Reading side-chain changes in a minibinder against a toprim domain

This site poses a mixed chemical problem: greasy helical side chains lie beside charged residues and exposed backbone. A binder has to cover the nonpolar surface while offering partners to the polar groups it takes out of water. The target is a toprim domain-containing protein from Bacteroidales, and the binder is an 84-residue minibinder. All structures and binding outcomes here are computed, not measured.

Target sequence: QLEYWRTFQLVSTNVAGGYEIRSKLFKGCIPPKDVSLIKPEDTASDVCSVFEGFMDFLSADTLGIGGNGDSLVLNSVANVGKAVKHLDGYGRIDCFLDRDEAGRRTLEALKGHYGGRVCDRSALYDGCKDLNEYLQLTAKKEMNNNLKIKGQ

Starting binder sequence: MEIERHDGYTFLFYETRSGFLLVFILDEEGRLVAVGLAPLNEEPEPDNFEEVPVKSDSPEEARELIRFYISLAERFAERWRILN

In silico complex, binder last:
Amino acid sequence: QLEYWRTFQLVSTNVAGGYEIRSKLFKGCIPPKDVSLIKPEDTASDVCSVFEGFMDFLSADTLGIGGNGDSLVLNSVANVGKAVKHLDGYGRIDCFLDRDEAGRRTLEALKGHYGGRVCDRSALYDGCKDLNEYLQLTAKKEMNNNLKIKGQ
Amino acid sequence: MEIERHDGYTFLFYETRSGFLLVFILDEEGRLVAVGLAPLNEEPEPDNFEEVPVKSDSPEEARELIRFYISLAERFAERWRILN
């Protein structure tokens, strides 16, 4: 474990150039792995919430958006085909995808497969690209309000 | 939390109880510029780093954002299981 952290840290600390090179290599060398299923401990669910990235899931959970049921994180829009085998059993699929062209193509692909079971929930963060951006703006507002109250 | 410095950037590494890594990247002024996530595998892989741009206006805001993201990860660890 410590050796893996040291390896990861060394690659990350070859810094602005090295970090950028790793990011480019990550995109070009090894494809993103499979989708991730995230389940509550004891709840069966007929609804699955779909997110593009793990940070979007964390944001939804924090904001109280999305259900208390199962969730699927794509990890890359290229994995939408892999998501299909995991989504077959849900009566409703709530999508919290990026509000950009890739997210729209992903939504249409899911609608093509599942039809009316797919619900687009992106209006909840209208004005933002994704849930994480929405959370950051909300968090900064609350921090600024707290600083104003505390200081003056 | 482990700290590394390179080329004017500071990297803070926080291992969550769910086994994924939070990486905070700060500039020379101590402002937060990004948060990284590496999902836990049995072996870390180069292609599993998720980076989200984050911008703080001050070191004080950076500390609050770092605390905020750590609290999200700890809440996640209490409520959710990730299945492969």
């Amino acid at each position: 474990q410590l050796e893996y952290w040291r390896t990861f840290q060394l690659v990350s600390t070859n810094v602005a150039g090295g970090y950028e090179i790793r990011s480019k290599l990550f995109k070009g060398c090894i494809p993103p792995k499979d989708v991730s299923l995230i389940k509550p401990e004891d709840t069966a669910s007929d609804v699955c919430s779909v997110f593009e990235g793990f940070m979007d899931f964390l944001s939804a959970d924090t904001l109280g958006i999305g259900g208390n049921g199962d969730s699927l994180v794509l990890n890359s829009v290229a994995n939408v085909g892999k998501a299909v085998k995991h989504l077959d059993g849900y009566g409703r699929i709530d999508c919290f995808l990026d509000r950009d062209e890739a997210g729209r193509r992903t939504l249409e692909a899911l609608k093509g497969h599942y039809g009316g079971r797919v619900c687009d929930r992106s209006a909840l963060y209208d004005g933002c690209k994704d849930l994480n951006e929405y959370l950051q703006l909300t968090a900064k507002k609350e921090m600024n309000n707290n600083l104003k109250i505390k200081g003056q | 939390m482990e700290i590394e410095r390179h080329d004017g950037y500071t990297f803070l590494f926080y291992e969550t109880r769910s086994g994924f890594l939070l990486v905070f990247i700060l500039d020379e002024e101590g402002r937060l510029v990004a948060v990284g996530l590496a999902p836990l595998n049995e072996e870390p892989e180069p292609d599993n780093f998720e980076e989200v741009p984050v911008k703080s206006d001050s070191p004080e805001e950076a500390r609050e954002l770092i605390r905020f993201y750590i609290s999200l990860a700890e809440r996640f660890a209490e409520r959710w299981r990730i299945l492969n």

Each variant is compared with the template, meaning the best design so far. Residues belong to the binder unless they are called the target's.

Q: Loop residue D47 grazes target P32 and K33. Is D47->I harmful or helpful to the complex?

A: Harmful, by prediction. No reliable binding pose emerges. Isoleucine may be a poor substitute for a negative charge near the target's lysine.

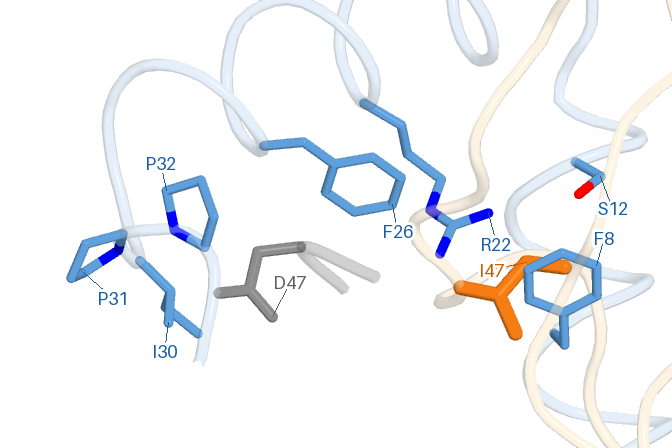
D47->I on the template's pose near target F26, I30, P31 and P32, with the old side chain gray, the new one orange and target residues blue. These views use one predicted model apiece and draw its polar contacts as dashes; the description keeps to bonds found in a majority of the models.

Q: E61, in helix 1, lightly brushes target K140 and M143. Does E61->Y make this a better binder?

A: No, it is predicted to be a worse one. Its placement is uncertain, but losing an acid near target K140 could remove a useful attraction.

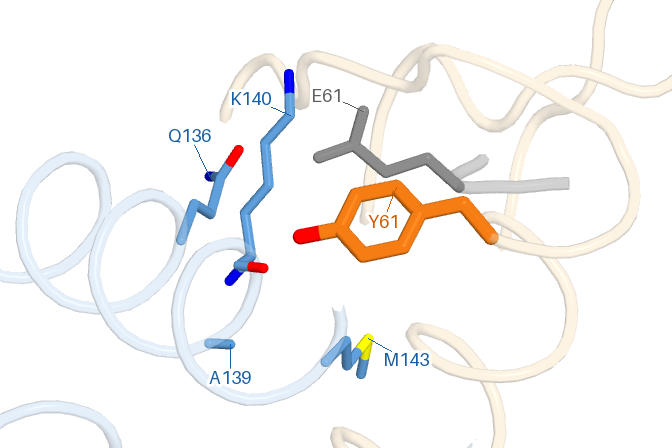
E61->Y beside target Q136, A139, K140 and M143.

Q: V23 in strand 3 has no lasting target contact, while Y69 in helix 1 rests on target M55. Is the V23->L + Y69->A variant a stronger binder than the template, or a weaker one?

A: A weaker one in the model, with no dependable pose. Alanine may leave target M55 uncovered, or leucine may disturb the binder's fold; the two effects cannot be separated.

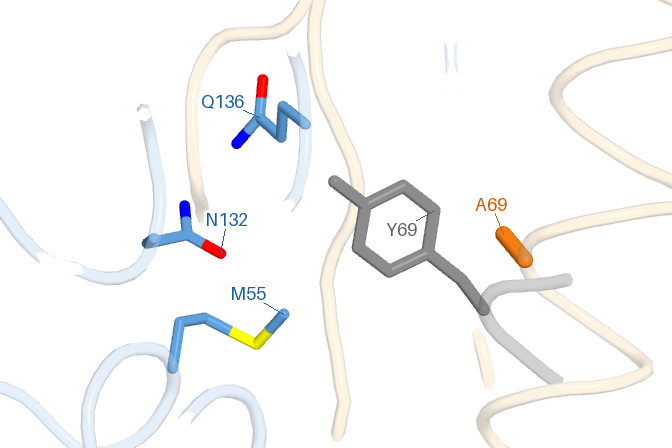
Y69->A beside target M55, N132 and Q136.

Q: E50, in strand 5, lies against target G53 and hydrogen-bonds to the backbone of target F54 and M55. What's the binding outcome of E50->D?

A: A predicted reduction, and the complex is poorly defined. Aspartate keeps the charge but is one carbon shorter, so it probably struggles to reach that backbone.

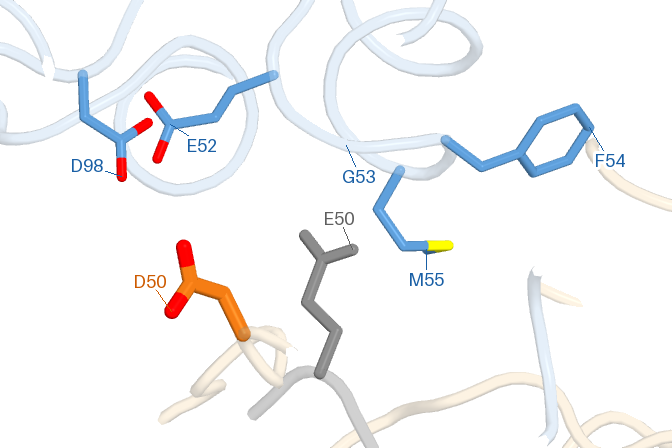
E50->D beside target G53, F54 and M55.

Q: L65, in helix 1, leans on target M143. True or false: L65->D strengthens binding.

A: False; predicted binding is essentially unchanged. The binder shifts, and salt bridges form from D65 to target K140 and from R75 to target D61. Meanwhile K55 loses its backbone hydrogen bond to target K140, and L83 its packing against target L37. Gains and losses seem to cancel, and the mutation is not kept.

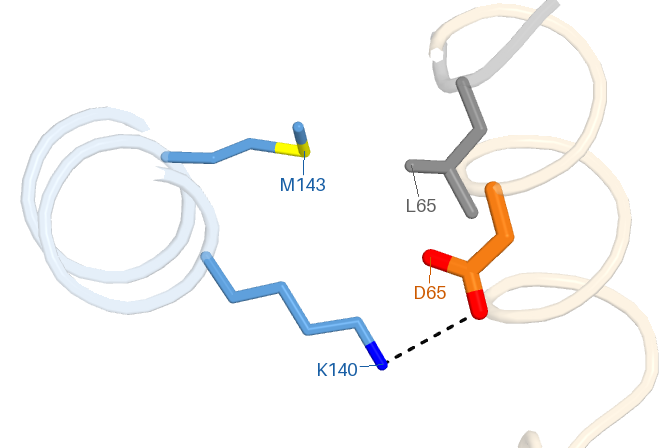
L65->D beside target K140 and M143.

Q: H6 in strand 1 makes no consistent target contact. W80 in strand 6 nestles among target I38, K39, P40, F57, D61 and N68, and hydrogen-bonds to that aspartate. With H6->I + W80->R, is binding tightened or loosened?

A: Loosened, by the look of the prediction, which settles on no clear arrangement. Losing the broad indole ring is a plausible cause, though H6->I may contribute.

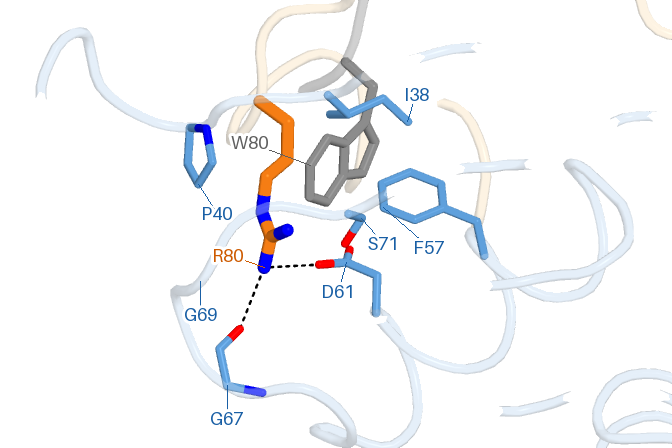
W80->R beside target I38, P40, F57 and D61.

Q: At the same two positions, is H6->V + W80->V harmful or helpful?

A: Harmful, as modelled, and the new contacts cannot be trusted. Valine is nonpolar but probably too small to replace the ring, and its side chain cannot hydrogen-bond. Again, neither mutation is isolated.

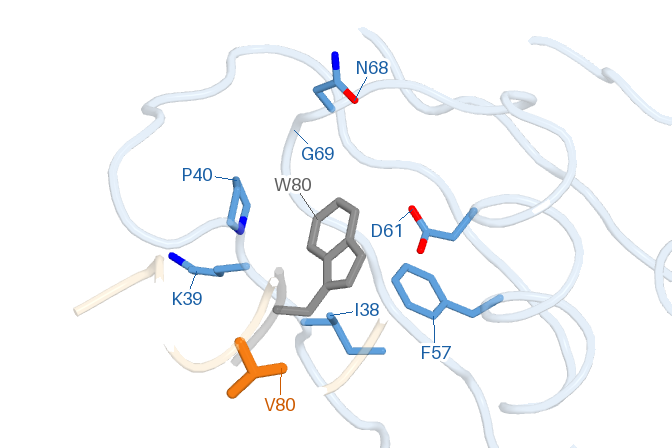
W80->V on the template's pose near target I38, P40, F57 and D61.

Q: R79, in helix 1, forms a salt bridge with target D61 and a hydrogen bond to target N68. Does R79->M make this a better binder?

A: No, a worse one is predicted, with an unresolved pose. Methionine retains much of the length but can make neither polar interaction, which likely explains the loss.

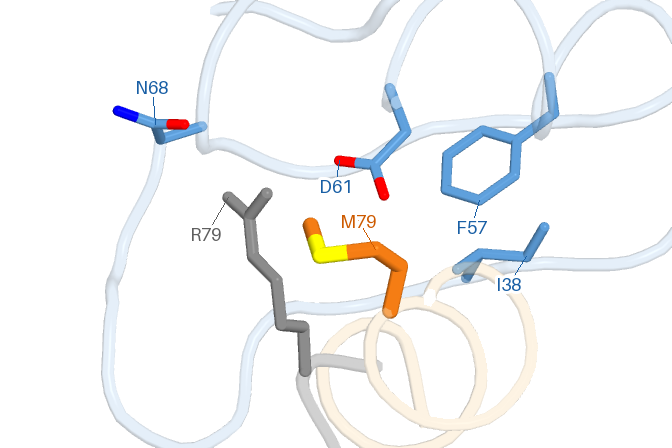
R79->M on the template's pose near target I38, F57, D61 and N68.

Q: D47 sits at the fringe of target P32 and K33. Which better describes the D47->V variant: stronger than the template, or weaker?

A: Weaker, by computation, and without a convincing placement. As with isoleucine, a branched, greasy side chain seems ill suited to this loop position.

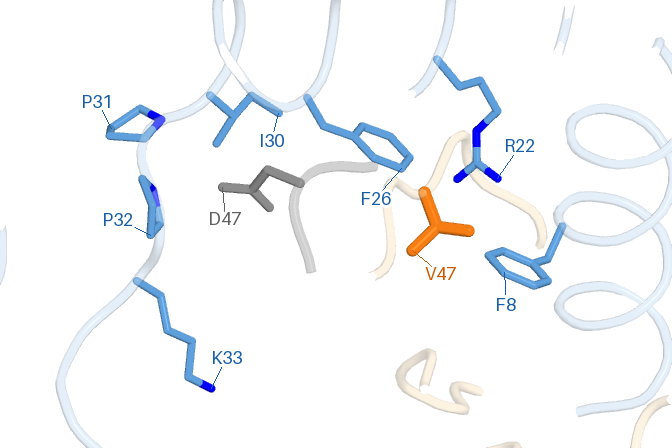
D47->V on the template's pose near target I30, P31, P32 and K33.

Q: F68 in helix 1 covers target L135 and A139, while W80 lies on the patch around target I38, F57 and D61. What's the binding outcome of F68->L + W80->R?

A: No meaningful shift is predicted, so the template stays. In an altered pose, L68 touches target L135 and R80 finds no steady partner. R79 loses its hydrogen bond to target N68, and R81 its backbone pairing with target K39. However, Y69 now presses on target N132 and hydrogen-bonds to it and to target Q136, which may compensate.

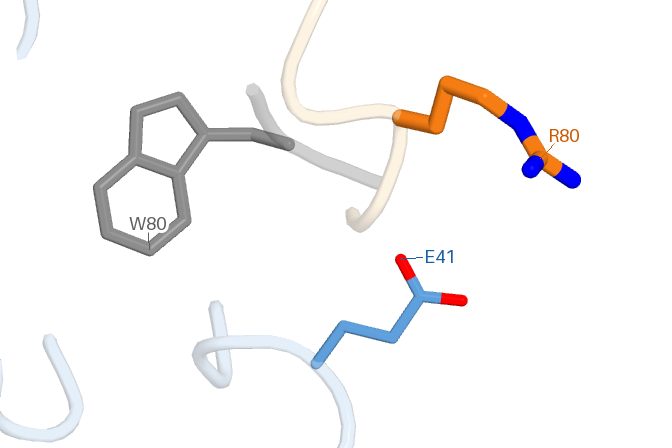
W80->R near target E41, with the template laid onto the variant's pose.

Q: Loop residue N41 has no regular target partner, whereas W80 is closely engaged around target F57. True or false: N41->D + W80->R strengthens binding.

A: False; predicted binding gets weaker. The geometry is too uncertain to show why, but the missing tryptophan may go uncompensated here.

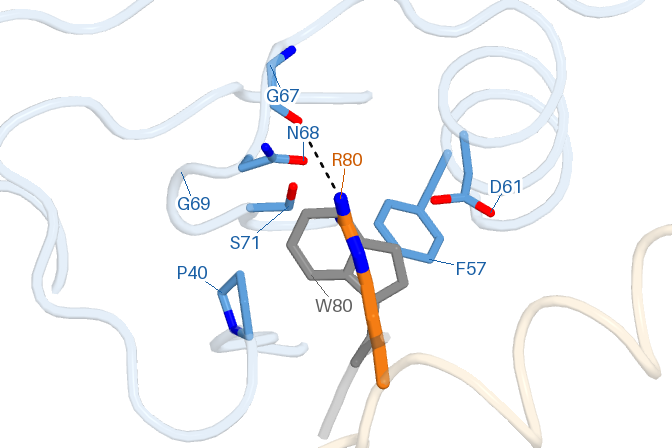
W80->R beside target P40, F57, D61 and N68.

Q: Loop residue F49 contacts target F26, and Y69 contacts target M55. With F49->M + Y69->M, is binding tightened or loosened?

A: Loosened, going by the model, which cannot place the binder securely. Flexible methionines may fit less snugly than flat rings, though either mutation could be responsible.

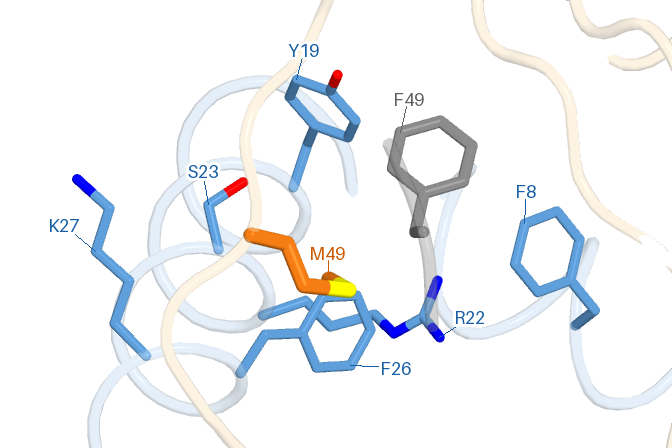
F49->M on the template's pose near target F8, R22 and F26.

Q: L72, in helix 1, rests against target T62. Is L72->M harmful or helpful?

A: Helpful, by prediction, and this variant becomes the template. The pose adjusts and M72 meets target L58. The longer, unbranched side chain probably reaches the nonpolar face of that target helix more easily.

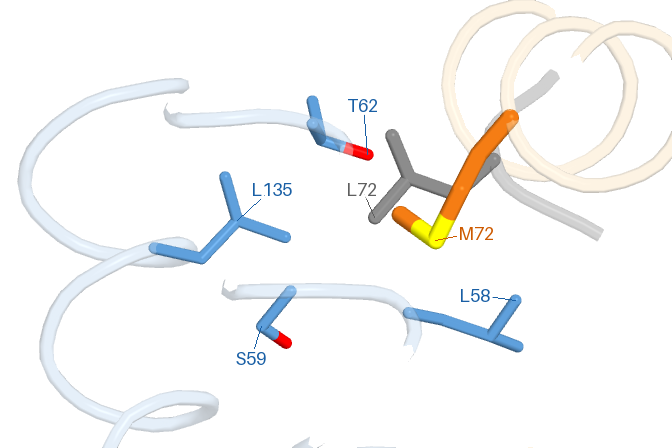
L72->M beside target L58, S59, T62 and L135.

Q: Loop residue E42 holds no stable contact with the target. Does E42->I make this a better binder?

A: No, it is predicted to bind about the same, and is not kept. The binder moves and I42 meets target N75, but R79 loses its hydrogen bond to target N68, perhaps an even trade.

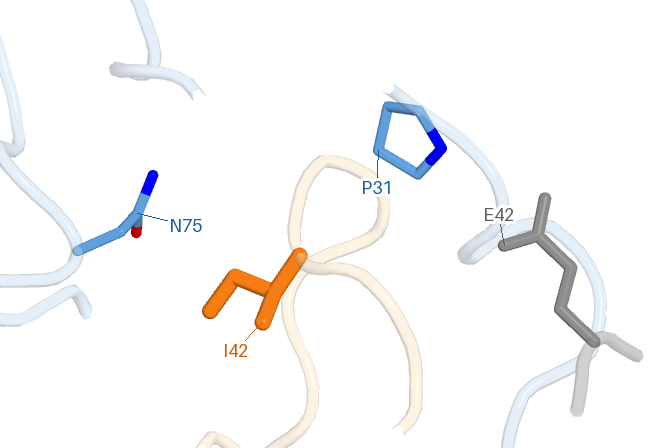
E42->I near target P31 and N75, with the template laid onto the variant's pose.

Q: W80 still spans the patch around target I38 and F57 and hydrogen-bonds to target D61. Does W80->R alone give a stronger binder or a weaker one?

A: A weaker one in the prediction, with no trustworthy pose. This isolates the mutation and suggests that arginine cannot reproduce the ring's packing. The neutral result alongside F68->L may have depended on that variant's rearranged contacts.

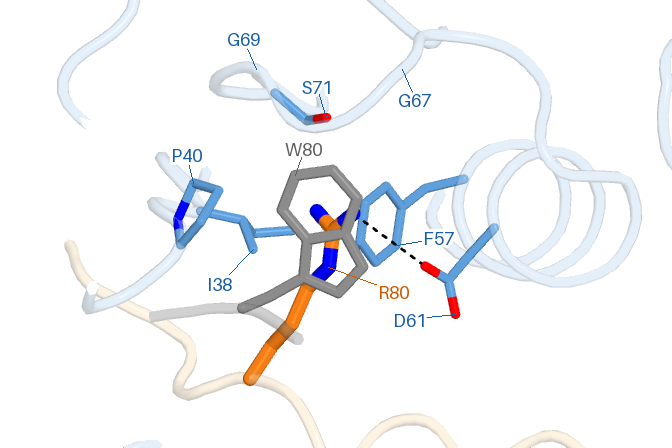
W80->R beside target I38, P40, F57 and D61.

Q: D47 skims target I30, P31, P32 and K33. Loop residue L83 pairs its backbone with that of target L37 and lies against target K39. What's the binding outcome of D47->E + L83->V?

A: A large predicted improvement, and both mutations enter the template. E47 has no persistent contact, while V83 keeps the backbone bond and touches both target L37 and K39. The pose shifts, bringing F11 onto target V11, V35 onto target M55 and P39 onto target F54, which F76 leaves. Valine favors an extended backbone and may steady the pairing, while glutamate preserves the loop's charge, but neither can be credited alone.

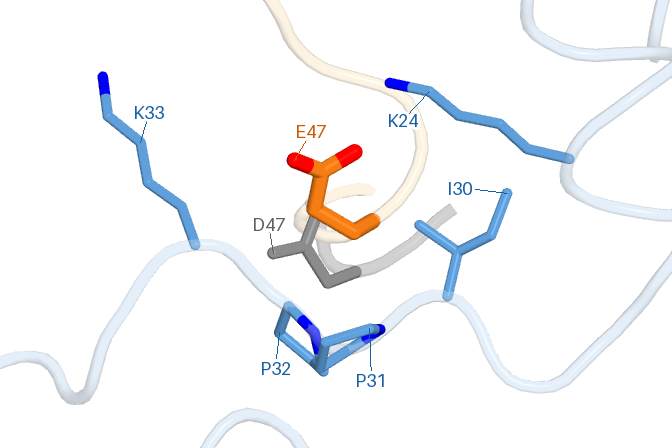
D47->E beside target I30, P31, P32 and K33.

Q: Loop residue P44 makes no sustained contact with the target. True or false: P44->G strengthens binding.

A: True, predicted binding improves, and the mutation is kept. G44 only brushes target Y4, but as the binder resettles, F13 meets target W5, L21 meets target Y4 and N48 meets target N75, while F11 leaves target V11. Replacing rigid proline with flexible glycine may let the loop and nearby strands fit the target more closely.

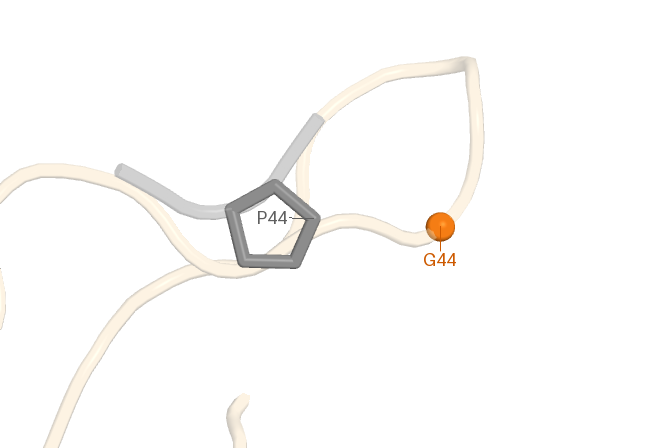
P44->G, with the template laid onto the variant's pose and no target residue near enough to draw.

The best design overall carries P44->G + D47->E + L72->M + L83->V. It is predicted to bind far better than the start, with a confidently modelled interface.

Final binder sequence: MEIERHDGYTFLFYETRSGFLLVFILDEEGRLVAVGLAPLNEEGEPENFEEVPVKSDSPEEARELIRFYISMAERFAERWRIVN

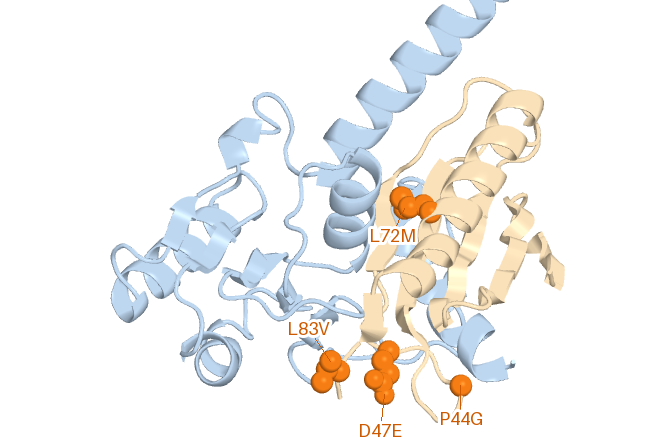
The whole final complex, with the target pale blue, the binder pale orange and side chains that differ from the start as orange spheres.

The predictions favor a broad nonpolar center: F20, V35, L37, Y69, M72 and F76 cover the helix bearing target F54, M55, F57 and L58, with methionine preferred to leucine at 72. On one flank, aromatic F11 and F13 meet the helix around target F8. On another, W80 supplies a large ring that also donates a hydrogen bond, while the backbones of R81 and V83 pair with target K39 and L37.

Among polar positions, the predictions favor glutamate's reach at 50 for the backbone of target F54 and M55, arginine at 79 for target D61, and acids at 47 and 61, which in the final model form salt bridges with target K33 and K140. They also favor flexibility at 44. They argue against shortening E50, replacing the charges at 47, 61 or 79 with greasy or aromatic side chains, and giving up W80. Variants that remove Y69 also fare worse, though each carries a second mutation.